The target is a bacterial pyridoxamine 5'-phosphate oxidase putative domain-containing protein.

Target sequence: MADLHEIAPSFVEMAHQIVWCTVSTVDSSDRPRSRVLHPLWEWQDGELTGWILTGATPAKRAHLARSPHVACNYWTPSHDTCLAECHAEWVADLDTKTRIWNLFREAPEPLGYDPGGIGVPGWTGPDAPTVALLRLRPWRLRVLPGENLAKGVPVTSWRA

Starting binder sequence: NSSADFSIEAAVVEDDGELYLDVLYRSDVPSRSTGGPVEFFIRALVDPEDLEFAREMRKVLVKGLRKIAEKDPDPDVIRSAVLMFILAYFQ

Modelled complex:
């Protein structure tokens, strides 16, 4: 098992090239629920943090209020795969929302986008009431380049 | 509500036991990509837990799409906005 410093750079590199992520939550009946979201991962000061700008629908709020756990799974046709299993929390702090809003805008393509420029009605700025921010704190990571799968090279993994 | 160049309709509907947010857009302005008049219909599945939220967000959607269409009624622009809205809220 790798330590966090060994795996985090390759996780971030792969996740930011794939971009779109299946994010799973658990509903009130203990059933998995999933949707595709667009995380940005920060690796700094020995800490890996994920960020998602999204709509905080009643379903997402209810799922995370009962079980603040998500699985983030990335896959691409080359069979690159990576996984982050995280604790998730909603962040209401406007200074943090503003920083992350700008972090998405400033990130290079294909990851980066202007959250106010993609045409989502009501997404006028980080203070818009319909813009919500999730913070993800991974406790488990896995990275498997598709070429390593074909060669039988083992997955890289970390656990807190 | 409609204007000289476009019309936008959205509704939360039940069909065959499922809940949806339906959006219909018609443009008298030709699509820049195809050159022709364009009507599109998009249906997004609504989780029952989100019904009242969807009813409120339908109002936000129509209001926002009108503002966008008043600047650029190109149906490709409006379709993209609807799809991004669905991705944010109804996936």
């Amino acid at each position: 098992m790798a330590d966090l410093h060994e795996i985090a750079p390759s996780f971030v590199e792969m996740a930011h090239q794939i971009v779109w992520c299946t994010v799973s939550t658990v509903d009130s009946s203990d059933r998995p629920r999933s949707r595709v979201l667009h995380p940005l991962w920060e690796w700094q000061d020995g800490e890996l943090t994920g960020w998602i700008l999204t709509g905080a629908t009643p379903a997402k709020r209810a799922h995370l209020a009962r079980s603040p756990h998500v699985a983030c799974n990335y896959w691409t046709p080359s069979h690159d795969t990576c996984l982050a299993e995280c604790h998730a929390e909603w962040v209401a702090d406007l200074d943090t929302k503003t920083r992350i809003w700008n972090l998405f805008r400033e990130a290079p393509e294909p990851l980066g986008y202007d959250p106010g420029g993609i045409g989502v009605p009501g997404w006028t700025g980080p203070d818009a009431p319909t813009v919500a921010l999730l913070r993800l704190r991974p406790w488990r990571l896995r990275v498997l380049p598709g070429e390593n799968l074909a060669k039988g090279v083992p997955v890289t993994s970390w656990r807190a | 509500n409609s204007s000289a160049d476009f019309s936008i309709e959205a509704a939360v509907v039940e069909d065959d036991g499922e809940l949806y947010l339906d959006v219909l857009y018609r443009s008298d302005v030709p699509s820049r990509s195809t050159g022709g008049p364009v009507e599109f219909f998009i249906r997004a599945l609504v989780d029952p837990e989100d019904l009242e939220f969807a009813r409120e967000m339908r109002k936000v959607l129509v209001k926002g799409l009108r503002k966008i269409a008043e600047k650029d009624p190109d149906p490709d622009v409006i379709r993209s906005a609807v799809l991004m809205f669905i991705l944010a809220y109804f996936q």

Every structure and effect on binding described here is computed, not measured.

## An amide at position 50

What happens with D50N, in a loop of the binder? It is predicted to be deleterious, so the starting design remains the template, the best design so far. D50 hydrogen-bonds to the backbone of target A59, while the variant cannot be placed reliably on the target. A charged carboxylate may accept that bond better than a neutral amide.

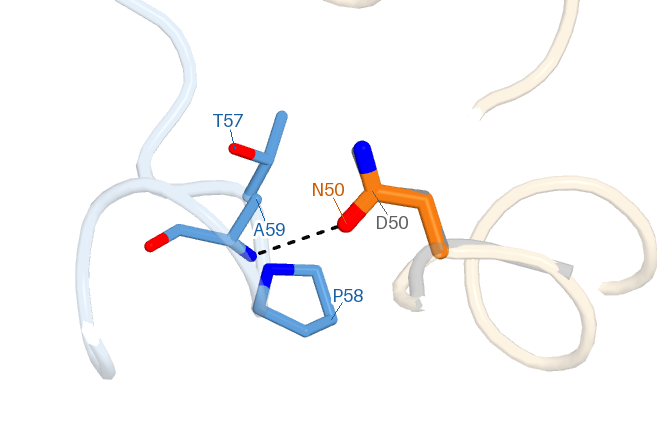
D50N beside target T57, P58 and A59, with the old side chain gray, the new one orange and target residues blue. Throughout, dashed lines are the polar contacts of just the one model drawn; some don't hold up in repeat predictions, and the text doesn't count them.

## Glutamine at position 53

How does F53Q fare in the binder's first helix? It comes out behind in the prediction. F53 rests against target T57 and P58, and with glutamine no convincing binding mode emerges. A flexible polar chain is probably a poor substitute for a flat ring against proline.

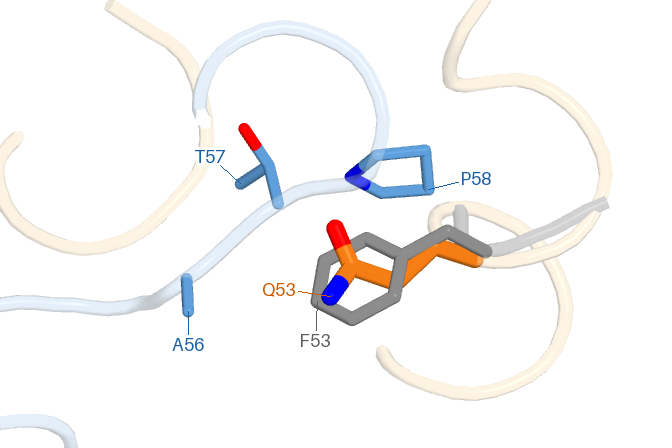
F53Q near target A56, T57 and P58.

## Positions 50 and 91 together

What if D50W is paired with Q91I at the binder's C-terminus? The pair is inferior by the score, and its placement is uncertain. Neither new side chain preserves the polar groups that bond D50 to the backbone of target A59 and Q91 to that of target V36. Either mutation could be responsible.

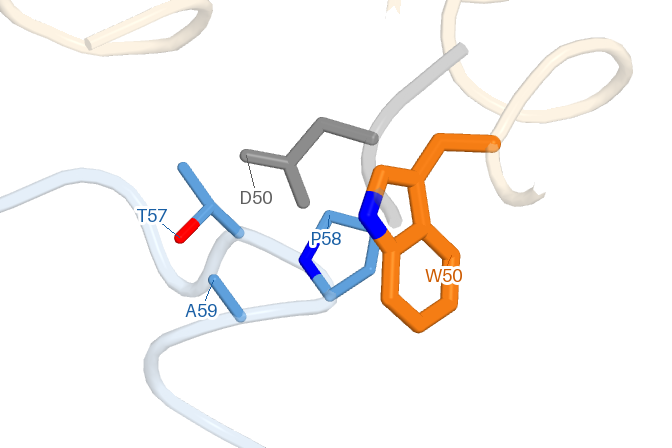
D50W alongside target T57, P58 and A59.

## Tyrosine at the terminus

Does the binder's last position suit Q91Y? This mutation is predicted to be deleterious. Q91 lies against target R35 and V36 and bonds to the latter's backbone, whereas the variant has no dependable docked arrangement. Tyrosine may be too bulky and rigid to take over the amide's role.

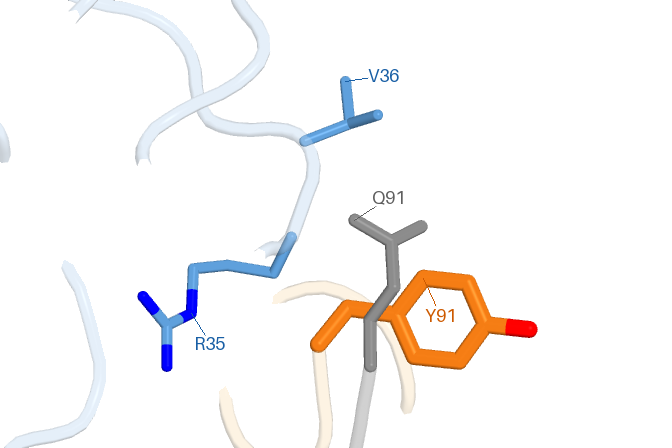
Q91Y with target R35 and V36.

## Lysine at position 55

What does R55K do in the first helix? It is predicted to be neutral, and the template keeps arginine. Neither side chain makes a lasting contact with the target, and both are positively charged, so the interface probably feels little difference.

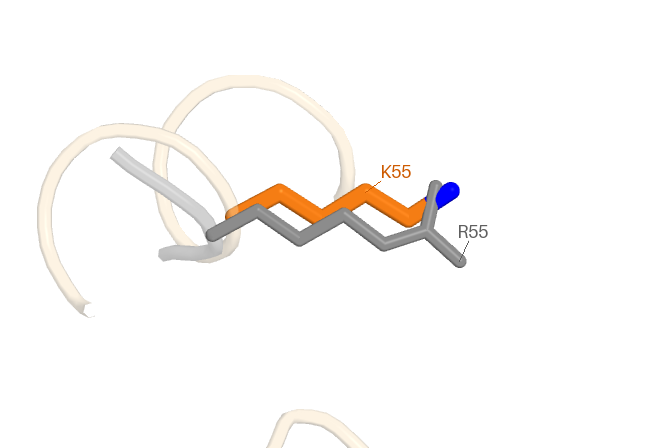
R55K, with no target residue close enough to be drawn.

## Threonine at position 81

Does A81T, in the binder's second helix, make a difference? The variant comes out about level in the prediction and is not kept. Alanine and threonine both sit against target G119, so the added hydroxyl and methyl groups seem to fit without finding a new partner.

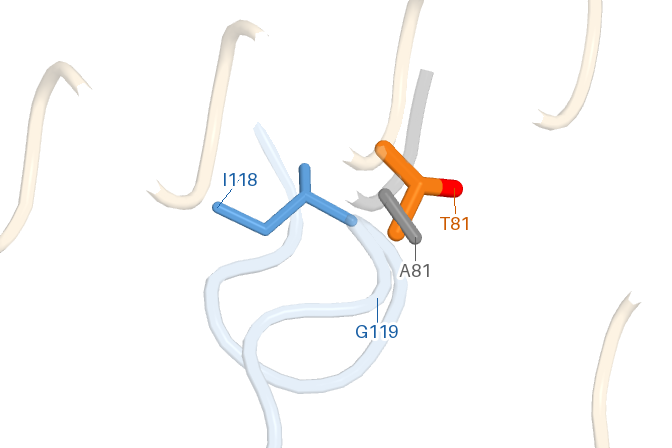
A81T next to target I118 and G119.

## Tryptophan at position 49

How does the binder's loop take E49W? The result is roughly a tie by the score, so E49 stays. Glutamate only brushes target R33, P58, A59, A62 and H63, while tryptophan settles against target A59 and A62. That firmer contact brings no evident net gain.

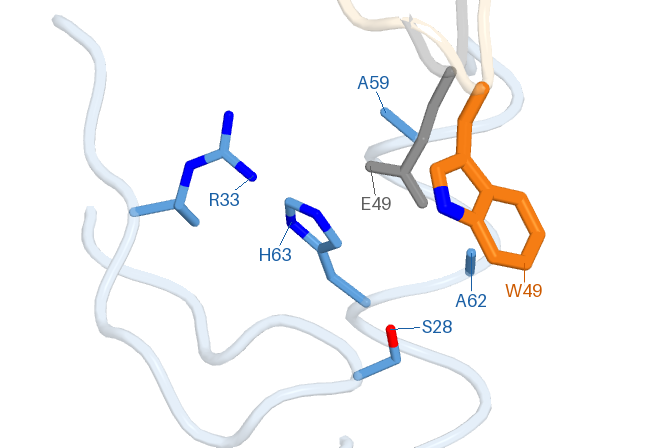
E49W among target R33, A59, A62 and H63.

## Valine at position 89

What follows from Y89V, near the end of the second helix? It is predicted to be beneficial and enters the template. Y89 contacts target G55 and T57 and hydrogen-bonds to target W123 and the backbone of target T130. Valine simply leans on that tryptophan.

Nearby, the backbone hydrogen bond to target K60 passes from binder A88 to Q91, and binder M84 leaves target I118. A compact hydrophobic group may let the helix end seat more comfortably, outweighing the lost bonds.

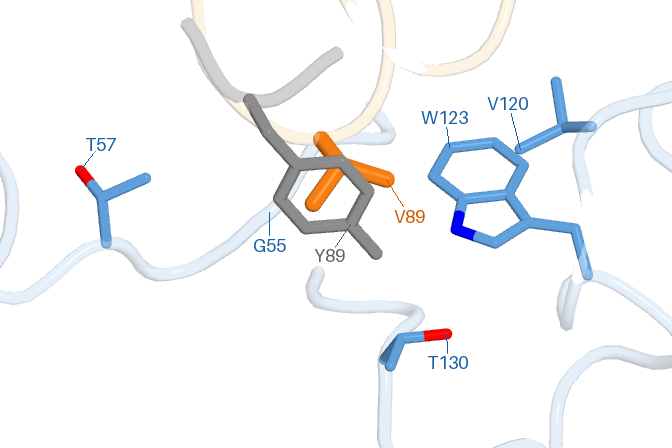
Y89V with target G55, T57, W123 and T130.

## Valine at position 64

What is the effect of G64V in the first helix? It comes out far behind in the prediction. Glycine only grazes target P121, whereas valine presses against it. Binder L65 loses its own contact with that proline, although binder M84 regains target I118. The added bulk may push the helix out of position.

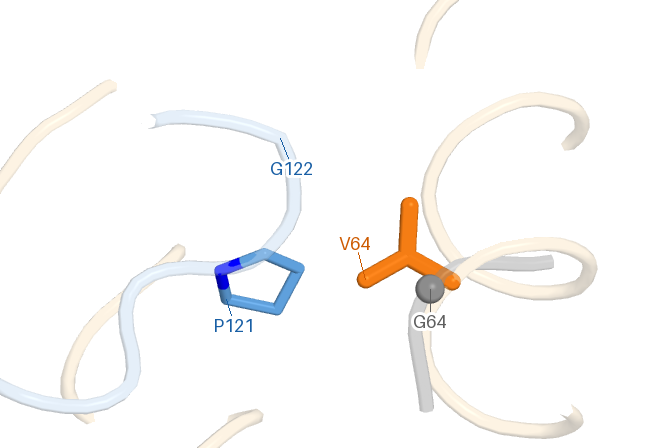
G64V beside target P121 and G122.

## Leucine at position 85

How does the second helix respond to F85L? The mutation is predicted to be strongly deleterious. F85 lies against target P121, and the leucine variant yields no trustworthy complex. Leucine's branched shape may fit poorly here, but there are no reliable new contacts to confirm that.

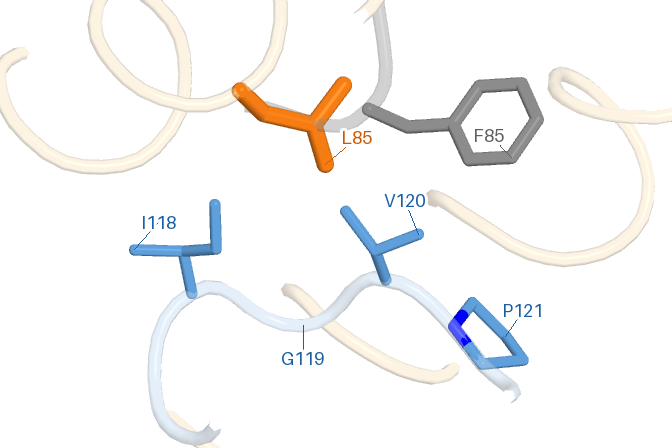
F85L near target I118, G119, V120 and P121.

## Leucine at position 89

Where does V89L stand against the template? It is inferior by the score, so valine stays. Both side chains touch target W123, and the contacts alone do not explain the difference. The longer leucine may simply exceed the room available.

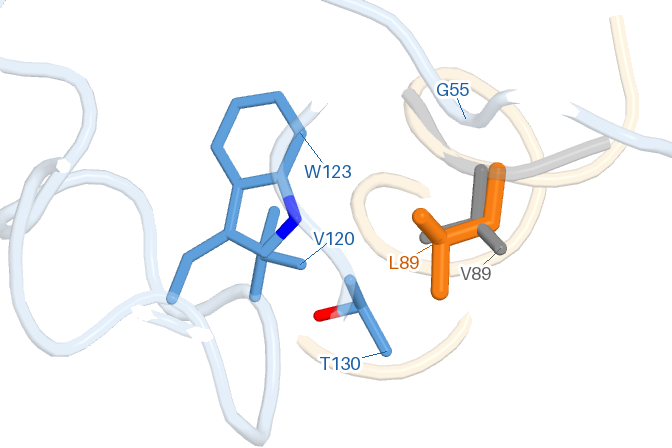
V89L with target G55, V120, W123 and T130.

## Leucine at position 90

What about F90L, at the end of the second helix? It comes out ahead in the prediction and is carried forward. Both residues only skim target T57. Elsewhere, binder E49 gains a salt bridge to target R33 and binder M84 reaches target Y113, while binder D47 loses contact with target A59. The benefit therefore looks indirect, perhaps from a small shift in how the binder sits.

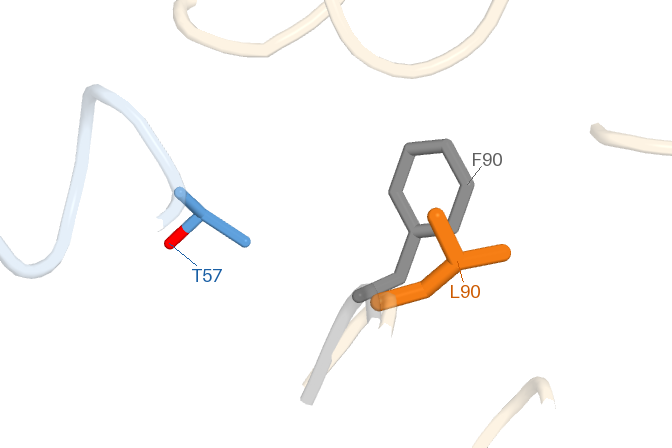
F90L next to target T57.

## Serine at position 85

What does the second helix make of F85S? It is predicted to be neutral, and the template retains F85. Serine trades the ring's contact with target P121 for a hydrogen bond to the backbone of target G119.

Binder D47, D50 and V60 gain interactions with target A59, T57 and P121, respectively, while binder E49, M57 and L65 lose theirs with target R33, T130 and P121. These changes may cancel out. Despite the leucine result, a ring is evidently not essential here in this template.

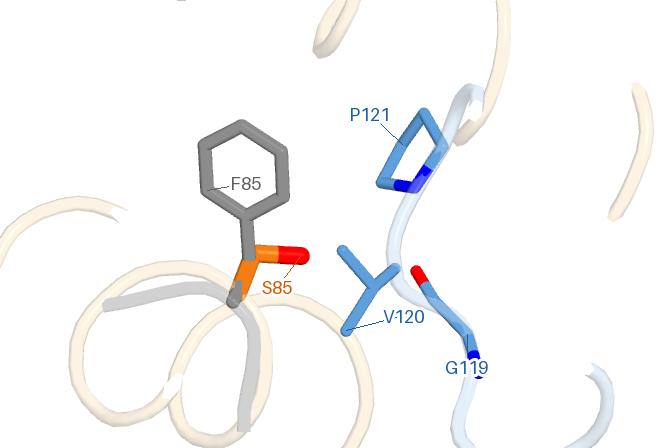
F85S beside target G119, V120 and P121.

## Positions 68 and 89 together

How do I68V and V89L, one in each helix, perform together? They come out behind in the prediction. I68 lightly touches target I118 and P121, while V68 rests on target I118. L89 keeps the contact with target W123 and adds target T130.

Binder M84 also meets target G119, and the Q91 backbone bonds to target R35, but the salt bridge from binder E49 to target R33 disappears. V89L is a plausible cause given its result on the earlier template, though the effect of I68V is not isolated.

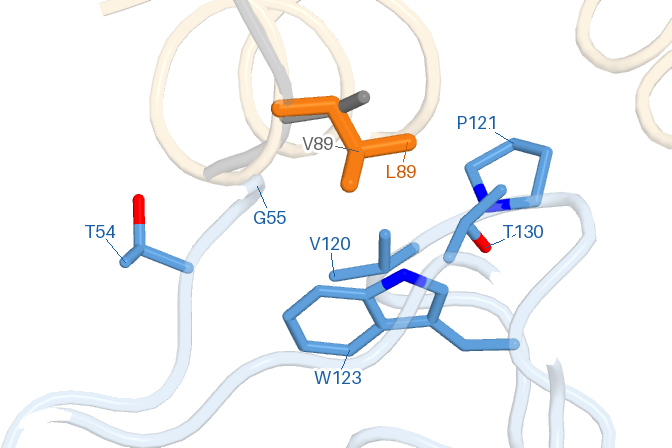
V89L among target G55, V120, W123 and T130.

## Leucine at position 84

Does M84L change things in the second helix? It is about even by the score and is not adopted. Methionine reaches target W20, Y113 and V120, whereas leucine meets target G119. The contacts do not explain why leaving that hydrophobic cluster costs so little.

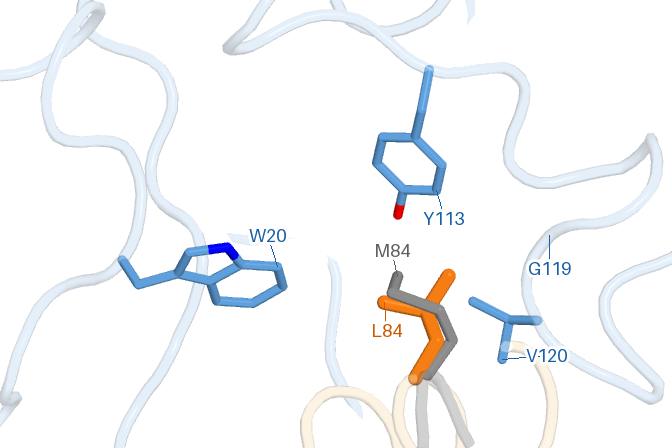
M84L with target W20, Y113, G119 and V120.

## Tyrosine at position 53

What comes of F53Y in the first helix? The variant is superior by the score and becomes the template. Tyrosine covers target T57 and P58 just as phenylalanine does, keeping the ring that glutamine lacks. No new contact accounts for the gain, though a hydroxyl may suit a partly exposed position.

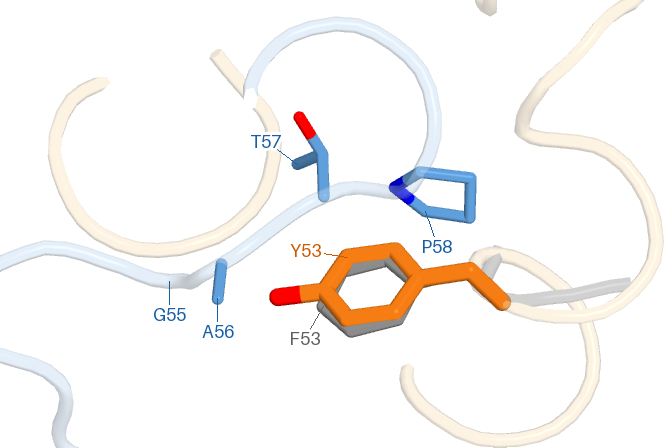
F53Y near target G55, A56, T57 and P58.

## Positions 65 and 91 together

What happens when L65P in the first helix accompanies Q91E at the terminus? The combination is predicted to be strongly deleterious. P65 loses leucine's contact with target P121. E91 still lies against target R35 and keeps the backbone bond to target K60, adding another to that arginine. Binder V60 shifts from target T130 to P121, and binder D50 and I68 pick up target A59 and G119, respectively.

Proline lacks the backbone NH that a helix uses for hydrogen bonding, which makes it the likelier cause, but neither mutation is tested alone.

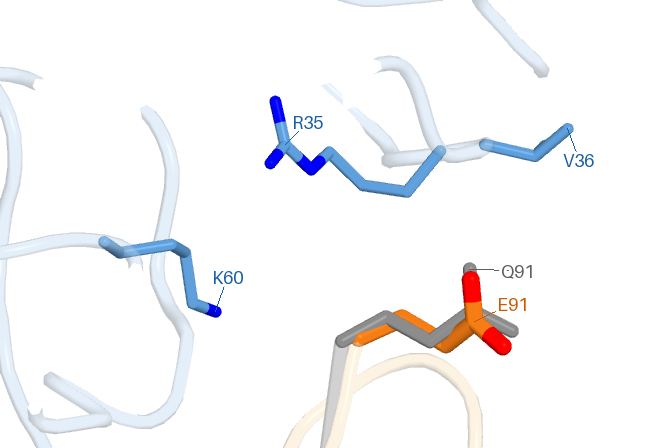
Q91E beside target R35, V36 and K60.

## Positions 88 and 91 together

How does A88S in the second helix fare alongside Q91N? The pair comes out ahead in the prediction, and both mutations join the template. S88 preserves alanine's backbone hydrogen bonds with target T54 and G55 and its fit against target V120 and W123. N91 keeps the interactions with target R35 and K60 and adds a hydrogen bond to the backbone of target V36. The shorter amide may be better placed for that bond, although the credit cannot be divided between the mutations.

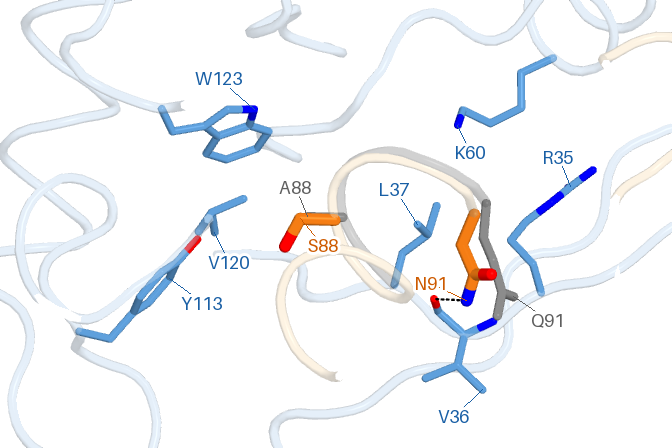
A88S and Q91N with target R35, V36, K60, V120 and W123.

## What this target wants from a binder

The best design carries F53Y, A88S, Y89V, F90L and Q91N. It comes out far ahead of the start in the prediction, with a confidently modelled interface.

Final binder sequence: NSSADFSIEAAVVEDDGELYLDVLYRSDVPSRSTGGPVEFFIRALVDPEDLEYAREMRKVLVKGLRKIAEKDPDPDVIRSAVLMFILSVLN

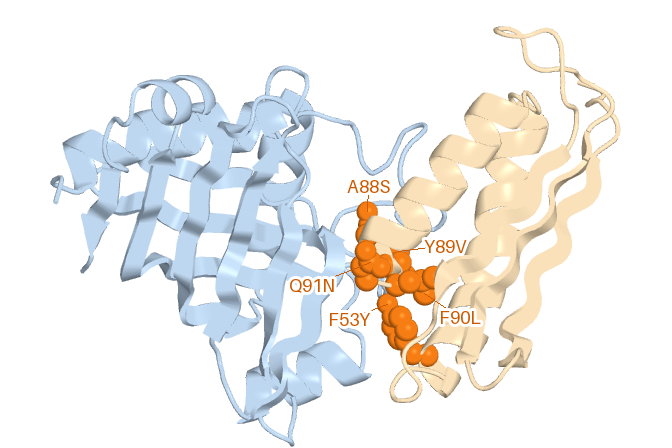
The final complex, with the target pale blue, the binder pale orange and side chains that differ from the start as orange spheres.

The predictions favor an acidic binder loop, with D47 and E49 pairing with target R33 and D50 bonding to the backbone of target A59. Aspartate is preferred at 50, while 49 also tolerates tryptophan. Binder position 53 does best with an aromatic ring, especially tyrosine, against target T57 and P58.

The helices supply a largely hydrophobic face. Binder L61, L65, I68, A81 and F85 surround target P121, binder M57 and V60 meet target T130, and binder M84 and L87 cover target W20. Toward the C-terminus, the favored combination is a small residue at 88 whose backbone bonds to target T54 and G55, valine at 89 against target W123, leucine at 90, and an amide at 91 reaching the backbone of target V36.

The predictions argue against valine in place of binder G64, leucine at 85, larger side chains at 89, tyrosine at 91 and, probably, proline within the first helix. Fit appears to matter more than simply adding contacts.